Interviewer: The target is dihydrofolate reductase from Planctomycetia: MPRLSLLVAVARNGVIGNRGELPWRLSADLKRFKQLTLGQTVLMGRKTYESIVAALGKPLPGRVSLVLSRQAEPVSVEATLPSVAIDGAGQVLLVRDVAAALSLAREQSELFVVGGGEIYALTLPQADRLYWTWVEAEPAGDTSFPRVEWNEWKLQQETRYTADARNQYDTTFAIYERAPT

The starting minibinder is: MKYSLDEVAAAVNAFFKAAAGDDDDDDHRREEARQAVWKDLFLLFLSKGDSDEFTEEDFQRVLREVRRAAQ

This is the structural model for those sequences.
């Protein structure tokens, strides 16, 4: 089974979005998202997927995108993921739930959850790893990351970045792993 | 000619800085316009897949968005 990893940037007040958009301008965070997910399998909500397609005219290139939809057909136990080239078109499959996503991705080392807020809430209880960016800001927003019981998580590494012309706020990128029981 | 994300982002910031006015109503509108241009820039970057390079056409597309937003 793949490691279930959440990839997210979170403000100090818990905000992750406003009106379907990020409430910050952080080119370093965007570069990291691409670097971590290119050639990988990502799990997202339908609204997130539709927002990407509406803006790009296509799925995220170089990824397998698993899109959560209650209307999706059941996944065969024998079904596997299509191949994806890092320089190629993105692939898209619909899944009914997180269990179906994990079953499809069972031969992958990692499955990246990339939002939105409902998908983070559904997946956090099972998550093995957090790729987490602390954004040193308190923006207004209508979407927040679910409450995290931080005593269940062990910090593995972190890197601090200072705001500059391309990055609106100071940030800290951290990798947390769920502590063994 | 090819440009990095950092070069295009810097150019966007420079244009918005140069376009700034003193009108109070424009501050909120300018921030919304800036955020919209940055969203388009981020999406354009993601659409390139493995490539991190912007063409001259990409750059001119972003600058047209900035100019429109600055009016």
């Amino acid at each position: 089974m793949p490691r279930l990893s959440l990839l997210v940037a979170v403000a100090r007040n818990g905000v992750i979005g406003n009106r379907g958009e990020l409430p910050w301008r952080l080119s370093a965070d965007l570069k990291r998202f691409k670097q971590l997910t290119l050639g990988q399998t990502v799990l997202m909500g339908r609204k997130t997927y539709e927002s990407i397609v509406a803006a790009l005219g296509k799925p995220l290139p170089g990824r397998v995108s698993l899109v959560l939809s209650r209307q999706a057909e059941p996944v065969s136990v024998e079904a596997t993921l299509p191949s994806v080239a890092i320089d190629g078109a993105g692939q898209v499959l619909l899944v009914r739930d997180v269990a179906a996503a994990l079953s499809l991705a069972r031969e992958q080392s990692e499955l990246f959850v990339v939002g939105g807020g409902e998908i983070y809430a559904l997946t956090l209880p099972q998550a093995d790893r957090l790729y987490w960016t602390w954004v040193e800001a308190e923006p207004a927003g209508d979407t927040s990351f679910p409450r995290v019981e931080w005593n269940e998580w062990k910090l593995q590494q972190e890197t601090r970045y200072t705001a500059d012309a391309r990055n609106q706020y100071d940030t800290t990128f951290a990798i947390y792993e769920r502590a063994p029981t | 000619m090819k440009y990095s994300l950092d070069e295009v982002a810097a150019a966007v910031n420079a244009f918005f800085k140069a376009a700034a006015g003193d009108d109070d109503d424009d501050d909120h509108r300018r921030e919304e316009a800036r955020q919209a241009v940055w969203k388009d820039l981020f999406l354009l970057f993601l659409s390139k897949g493995d490539s991190d390079e912007f063409t001259e056409e990409d750059f001119q597309r972003v600058l047209r968005e900035v100019r429109r937003a600055a009016q």

All structures and binding effects discussed here are computed predictions, not measurements.

The first candidate is L5Y. Binder L5, in helix 1, rests against target S27 and K31. Is the variant predicted to bind more tightly or more loosely than the starting design, our template?

Designer: More loosely, so the template stays. No reliable bound structure emerges, but tyrosine may be too bulky for the space leucine fills.

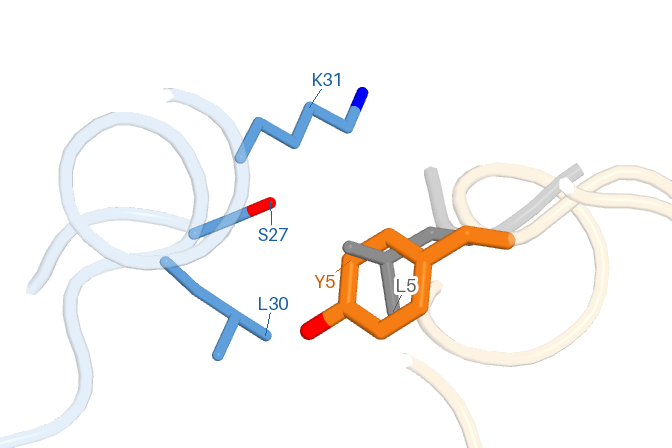
L5Y beside target S27, L30 and K31, with the old side chain gray, the new one orange and target residues blue. These views use one predicted model apiece and draw its polar contacts as dashes; the discussion ignores those that don't recur across predictions.

Interviewer: Next is D6Y+L43E. Binder D6 forms salt bridges with target K31 and R166, while L43, in binder helix 2, touches target A55 and L56. Does the pair damage predicted binding?

Designer: It does, severely, and the binder's placement becomes uncertain. Removing a complementary charge and pushing a carboxylate against a hydrophobic patch could each be costly.

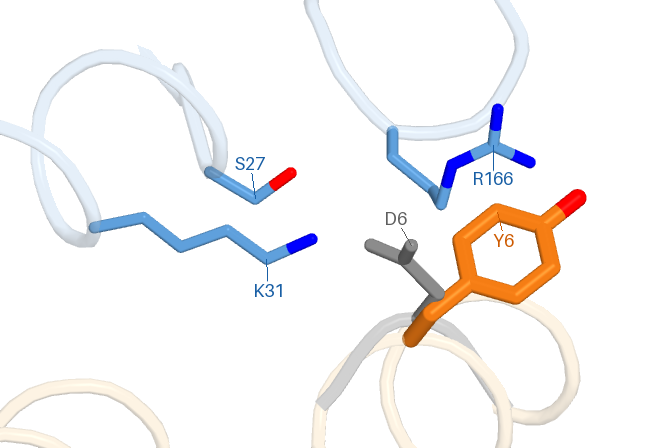
D6Y overlaid on the template's pose, near target S27, K31 and R166.

Interviewer: F42G removes a helix 2 ring that lies against target L30. Does that make the binder stickier in the model?

Designer: No, far less sticky, with no dependable binding geometry. With the neighboring side chains unchanged, glycine probably leaves a gap, and it may also loosen the helix.

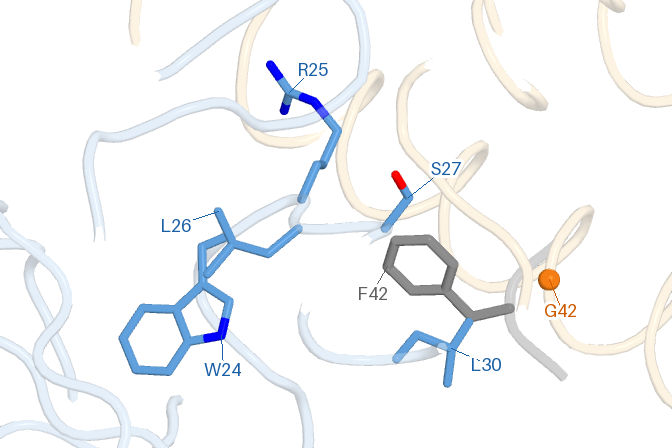
F42G overlaid on the template's pose, near target R25, S27 and L30.

Interviewer: Now E31Y+R34L+L46A+S47R, all in helix 2. Binder E31 pairs with target R25, which binder R34 touches despite their like charges. Binder L46 meets target L30, F33 and L60, and binder S47 makes a backbone hydrogen bond to target K58. Is predicted affinity gained or lost?

Designer: Lost, by a wide margin, and the new contacts are unclear. Breaking a salt bridge and shrinking a hydrophobic anchor are plausible causes, but neither is isolated.

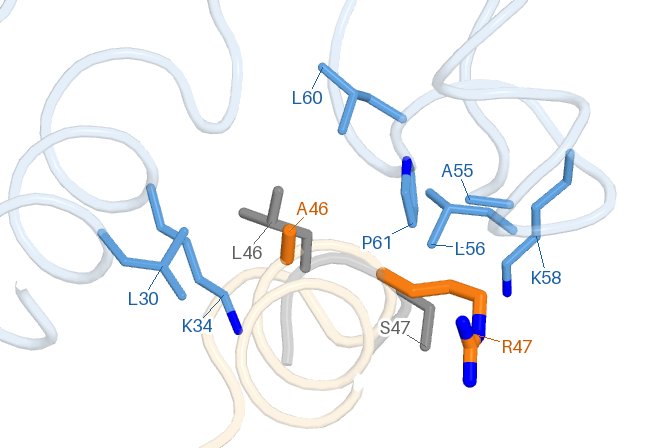
L46A and S47R overlaid on the template's pose, near target L30, K58 and L60.

Interviewer: E31D+F42L+L46F+S47R revisits the positions facing target R25, L30, F33, L60 and K58. Is the modelled binding tighter or looser?

Designer: Much looser, without a trustworthy complex. Three mutations preserve charge or hydrophobicity, so exact shape may matter, or the new arginine may be repelled by target K58.

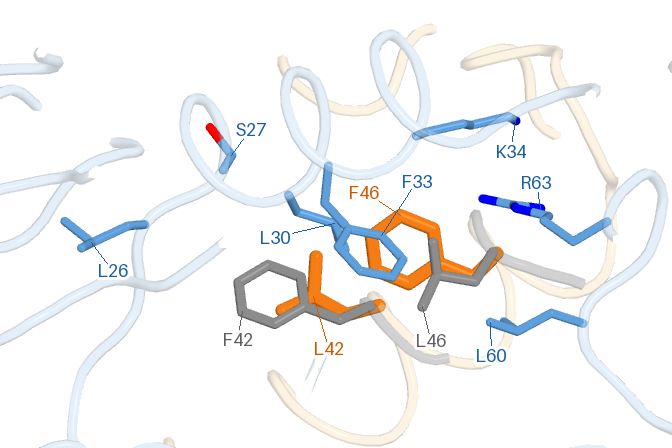
L46F and F42L overlaid on the template's pose, near target L30, F33 and L60.

Interviewer: Take N13H+S47D. Binder N13, in helix 1, hydrogen-bonds to the backbone of target A165, and binder S47 has its link to target K58. Is binding expected to suffer?

Designer: No, it is predicted to hold steady, and the template stays. The histidine leans on target A165, while the aspartate touches target L56 and forms a salt bridge with K58. These contacts may simply offset the lost hydrogen bonds.

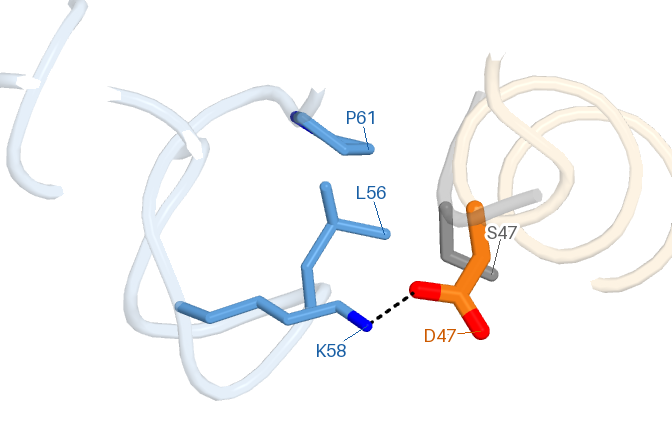
S47D beside target L56, K58 and P61.

Interviewer: W38Y replaces a helix 2 tryptophan lying against target R25 and S27. Is the binder predicted to be stickier?

Designer: No, about equally sticky, so the mutation is not kept. Tyrosine contacts target R25 and L30 and hydrogen-bonds to the target backbone at L26 and S27. Elsewhere, binder K39 trades its salt bridge with target E21 for a hydrogen bond to target S51. Gains and losses apparently balance.

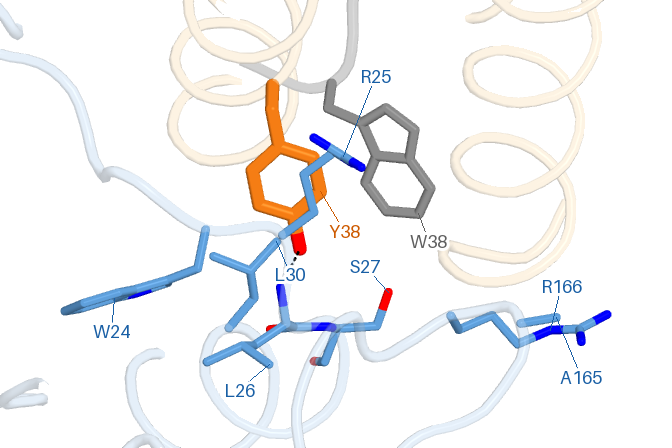
W38Y beside target R25, L26, S27 and L30.

Interviewer: S47I changes only the serine whose backbone bonds to target K58. Does computed affinity rise or fall?

Designer: It falls sharply, and no convincing bound arrangement remains to explain why. A bulky, beta-branched side chain may fit poorly at this end of helix 2.

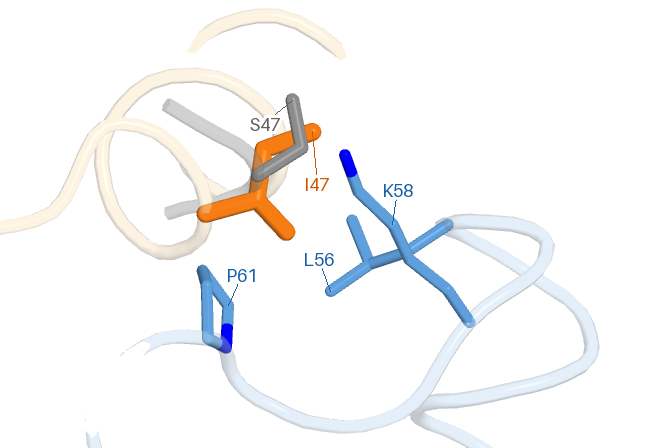
S47I beside target L56, K58 and P61.

Interviewer: F42A+L43Y+L46M+S47D reworks the stretch touching target L30, F33, A55, L56, K58 and L60. Is the prediction tighter or looser binding?

Designer: Far looser, with the interface unresolved. Since S47D is tolerated alongside N13H, suspicion falls on the other three mutations, which reshape the hydrophobic face together.

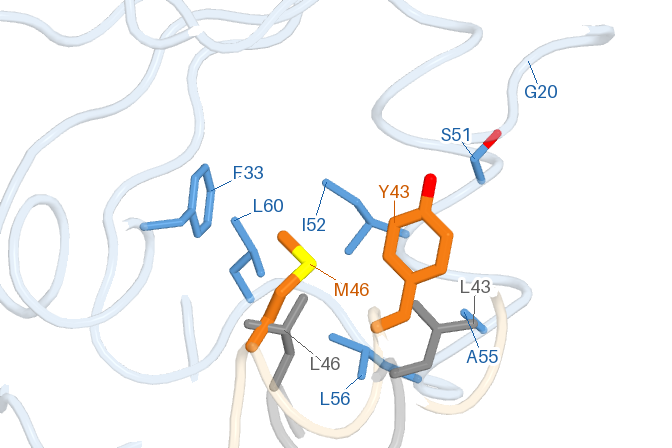
L46M and L43Y beside target F33, A55, L56 and L60.

Interviewer: Consider F45Q+S47Y+D50M+D52Q. Binder F45 sits against target L30, K31 and K34, and binder S47 bonds to target K58. In the binder's following loop, D50 touches target L38, I86 and D87, and binder D52 pairs with target K34. Do these mutations harm modelled binding?

Designer: They do, badly, and the binder cannot be placed reliably. Losing aromatic packing, losing a salt bridge and adding bulk at position 47 could all contribute.

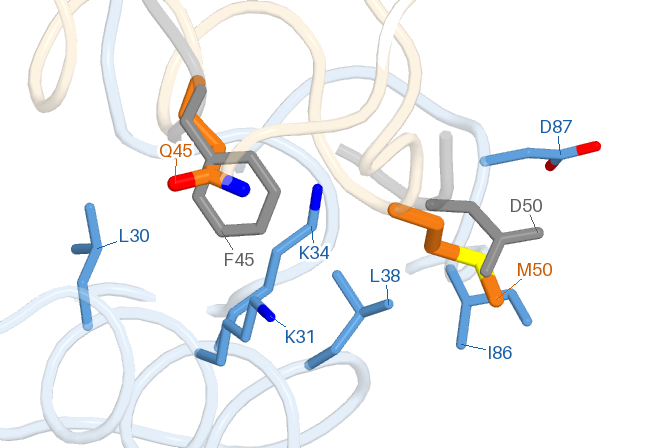
D50M and F45Q overlaid on the template's pose, near target L30, K34, L38 and I86.

Interviewer: What about A10D+F42L? Binder A10, in helix 1, has no steady target contact, and binder F42 meets target L30. Is this binder expected to be stickier?

Designer: Yes, the prediction is stickier, and it becomes the template. The aspartate forms a salt bridge with target R166, and leucine maintains contact with target L30, although binder L5 leaves target S27 and binder A9 leaves R166. The added charge pair is a plausible cause, but neither mutation appears alone.

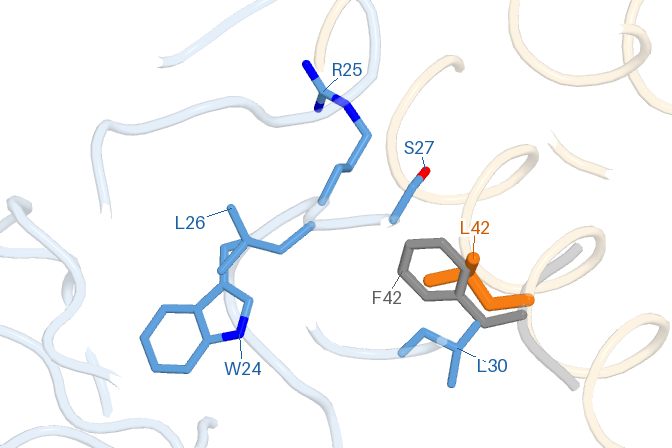
F42L beside target R25, S27 and L30.

Interviewer: On that template comes R34Q+L46T+D50G+D52E. Binder R34 touches target R25, binder L46 meets target L30 and F33, and the two aspartates engage target L38, I86, D87 and K34. Is affinity predicted to be gained or lost?

Designer: Lost, heavily, with no clear docking arrangement. Small, polar threonine may be a poor substitute for leucine against that hydrophobic patch, though the other mutations could share the blame.

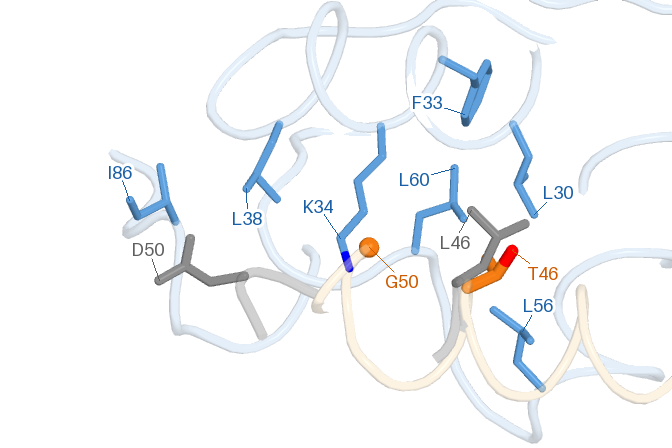
L46T and D50G overlaid on the template's pose, near target L30, F33, L38 and I86.

Interviewer: G49V adds a side chain to a loop glycine whose backbone hydrogen-bonds to target K34. Does the model give tighter or looser binding?

Designer: Tighter, so G49V joins the template. Valine gives up that bond but nestles against target L38 and P61. Binder L46 gains contact with target K34 and a backbone hydrogen bond to target R63, binder S47 reaches target P61, and binder D50 leaves target I86 and D87. Covering hydrophobic surface probably outweighs the losses.

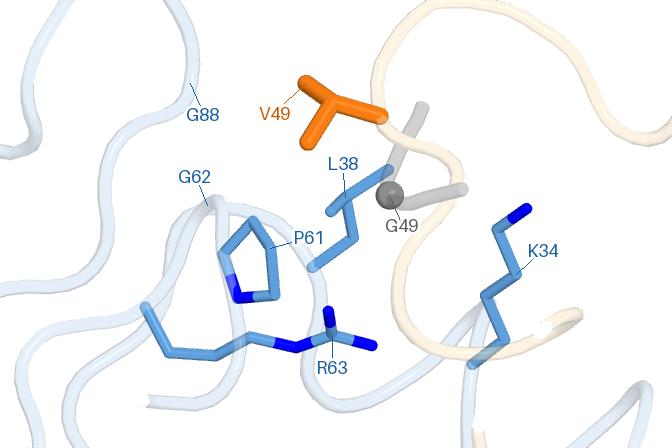
G49V beside target K34, L38, P61 and R63.

Interviewer: Next, W38F+D40L in helix 2. Binder W38 now lies along target R25, L26 and S27, while binder D40 only grazes target A55. Is predicted binding damaged?

Designer: Yes, greatly, so neither is kept. The complex is too uncertain to show why. The smaller ring may fit poorly among these neighbors, or leucine may be unfavorable at a position with so little target to cover.

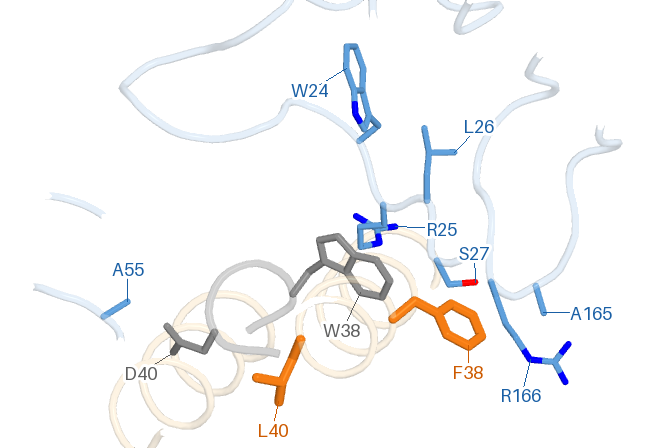
W38F and D40L overlaid on the template's pose, near target R25, L26, S27 and A55.

Interviewer: Now Q35N+W38F+K39F+L42G. Binder Q35 hydrogen-bonds to target R25 and the target backbone at L22 and W24. Binder W38 covers target R25 through S27, binder K39 touches target E21 and bonds to target S51, and binder L42 meets target L30. Is the modelled binder stickier?

Designer: Yes, far stickier, and it becomes the template. Binder N35 keeps a hydrogen bond to target R25 and touches P23. Binder F38 spans target R25, L26, S27 and L30, binder F39 lies against target E21 and L22, and the glycine only brushes target L30. The gain comes despite binder D40 approaching the like-charged target E21.

Both W38F and glycine at 42 appear in much weaker predicted binders, so context seems decisive. Perhaps glycine makes room for F38 to cover target L30 while F39 adds packing, but no mutation can be credited alone.

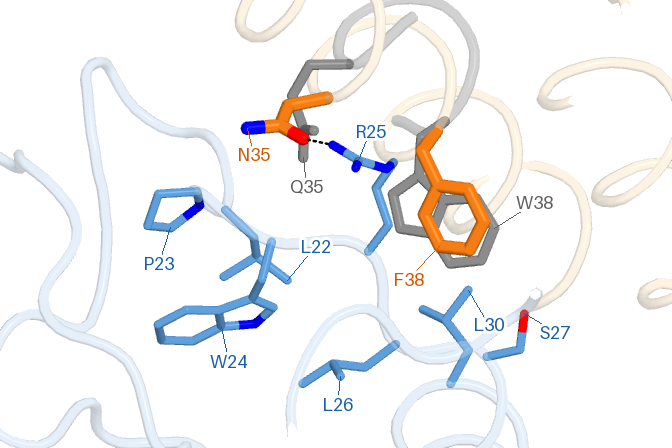
W38F and Q35N beside target P23, R25, L26, S27 and L30.

Interviewer: Which design is best overall?

Designer: This one, predicted to bind far better than the start. It carries A10D+Q35N+W38F+K39F+F42G+G49V: MKYSLDEVADAVNAFFKAAAGDDDDDDHRREEARNAVFFDLGLLFLSKVDSDEFTEEDFQRVLREVRRAAQ

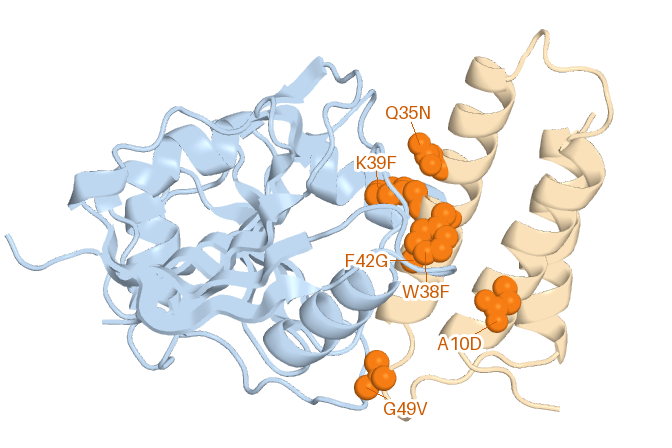
The whole final complex, with the target pale blue, the binder pale orange and side chains that differ from the start as orange spheres.

Interviewer: What does this target want from a binder?

Designer: The predictions favor a hydrophobic center bordered by acidic side chains. At the center, binder F38, F39, L43, F45 and L46 cover target L22, L30, F33, A55 and L56, and a small hydrophobic residue at binder position 49 extends the coverage to target L38 and P61. Around it, binder D6, D10, E31 and D52 pair with target K31, R166, R25 and K34, while an amide at binder position 35 hydrogen-bonds to target R25.

On the binder, the predictions disfavor tyrosine at 5 and isoleucine at 47, where small polar residues look safer. Every candidate replacing D6, L43, F45 or L46 fares far worse, though always with other mutations present. Avoid stripping position 42 to glycine on its own: it is favored only alongside the changes at 35, 38 and 39, so these neighbors are best designed together.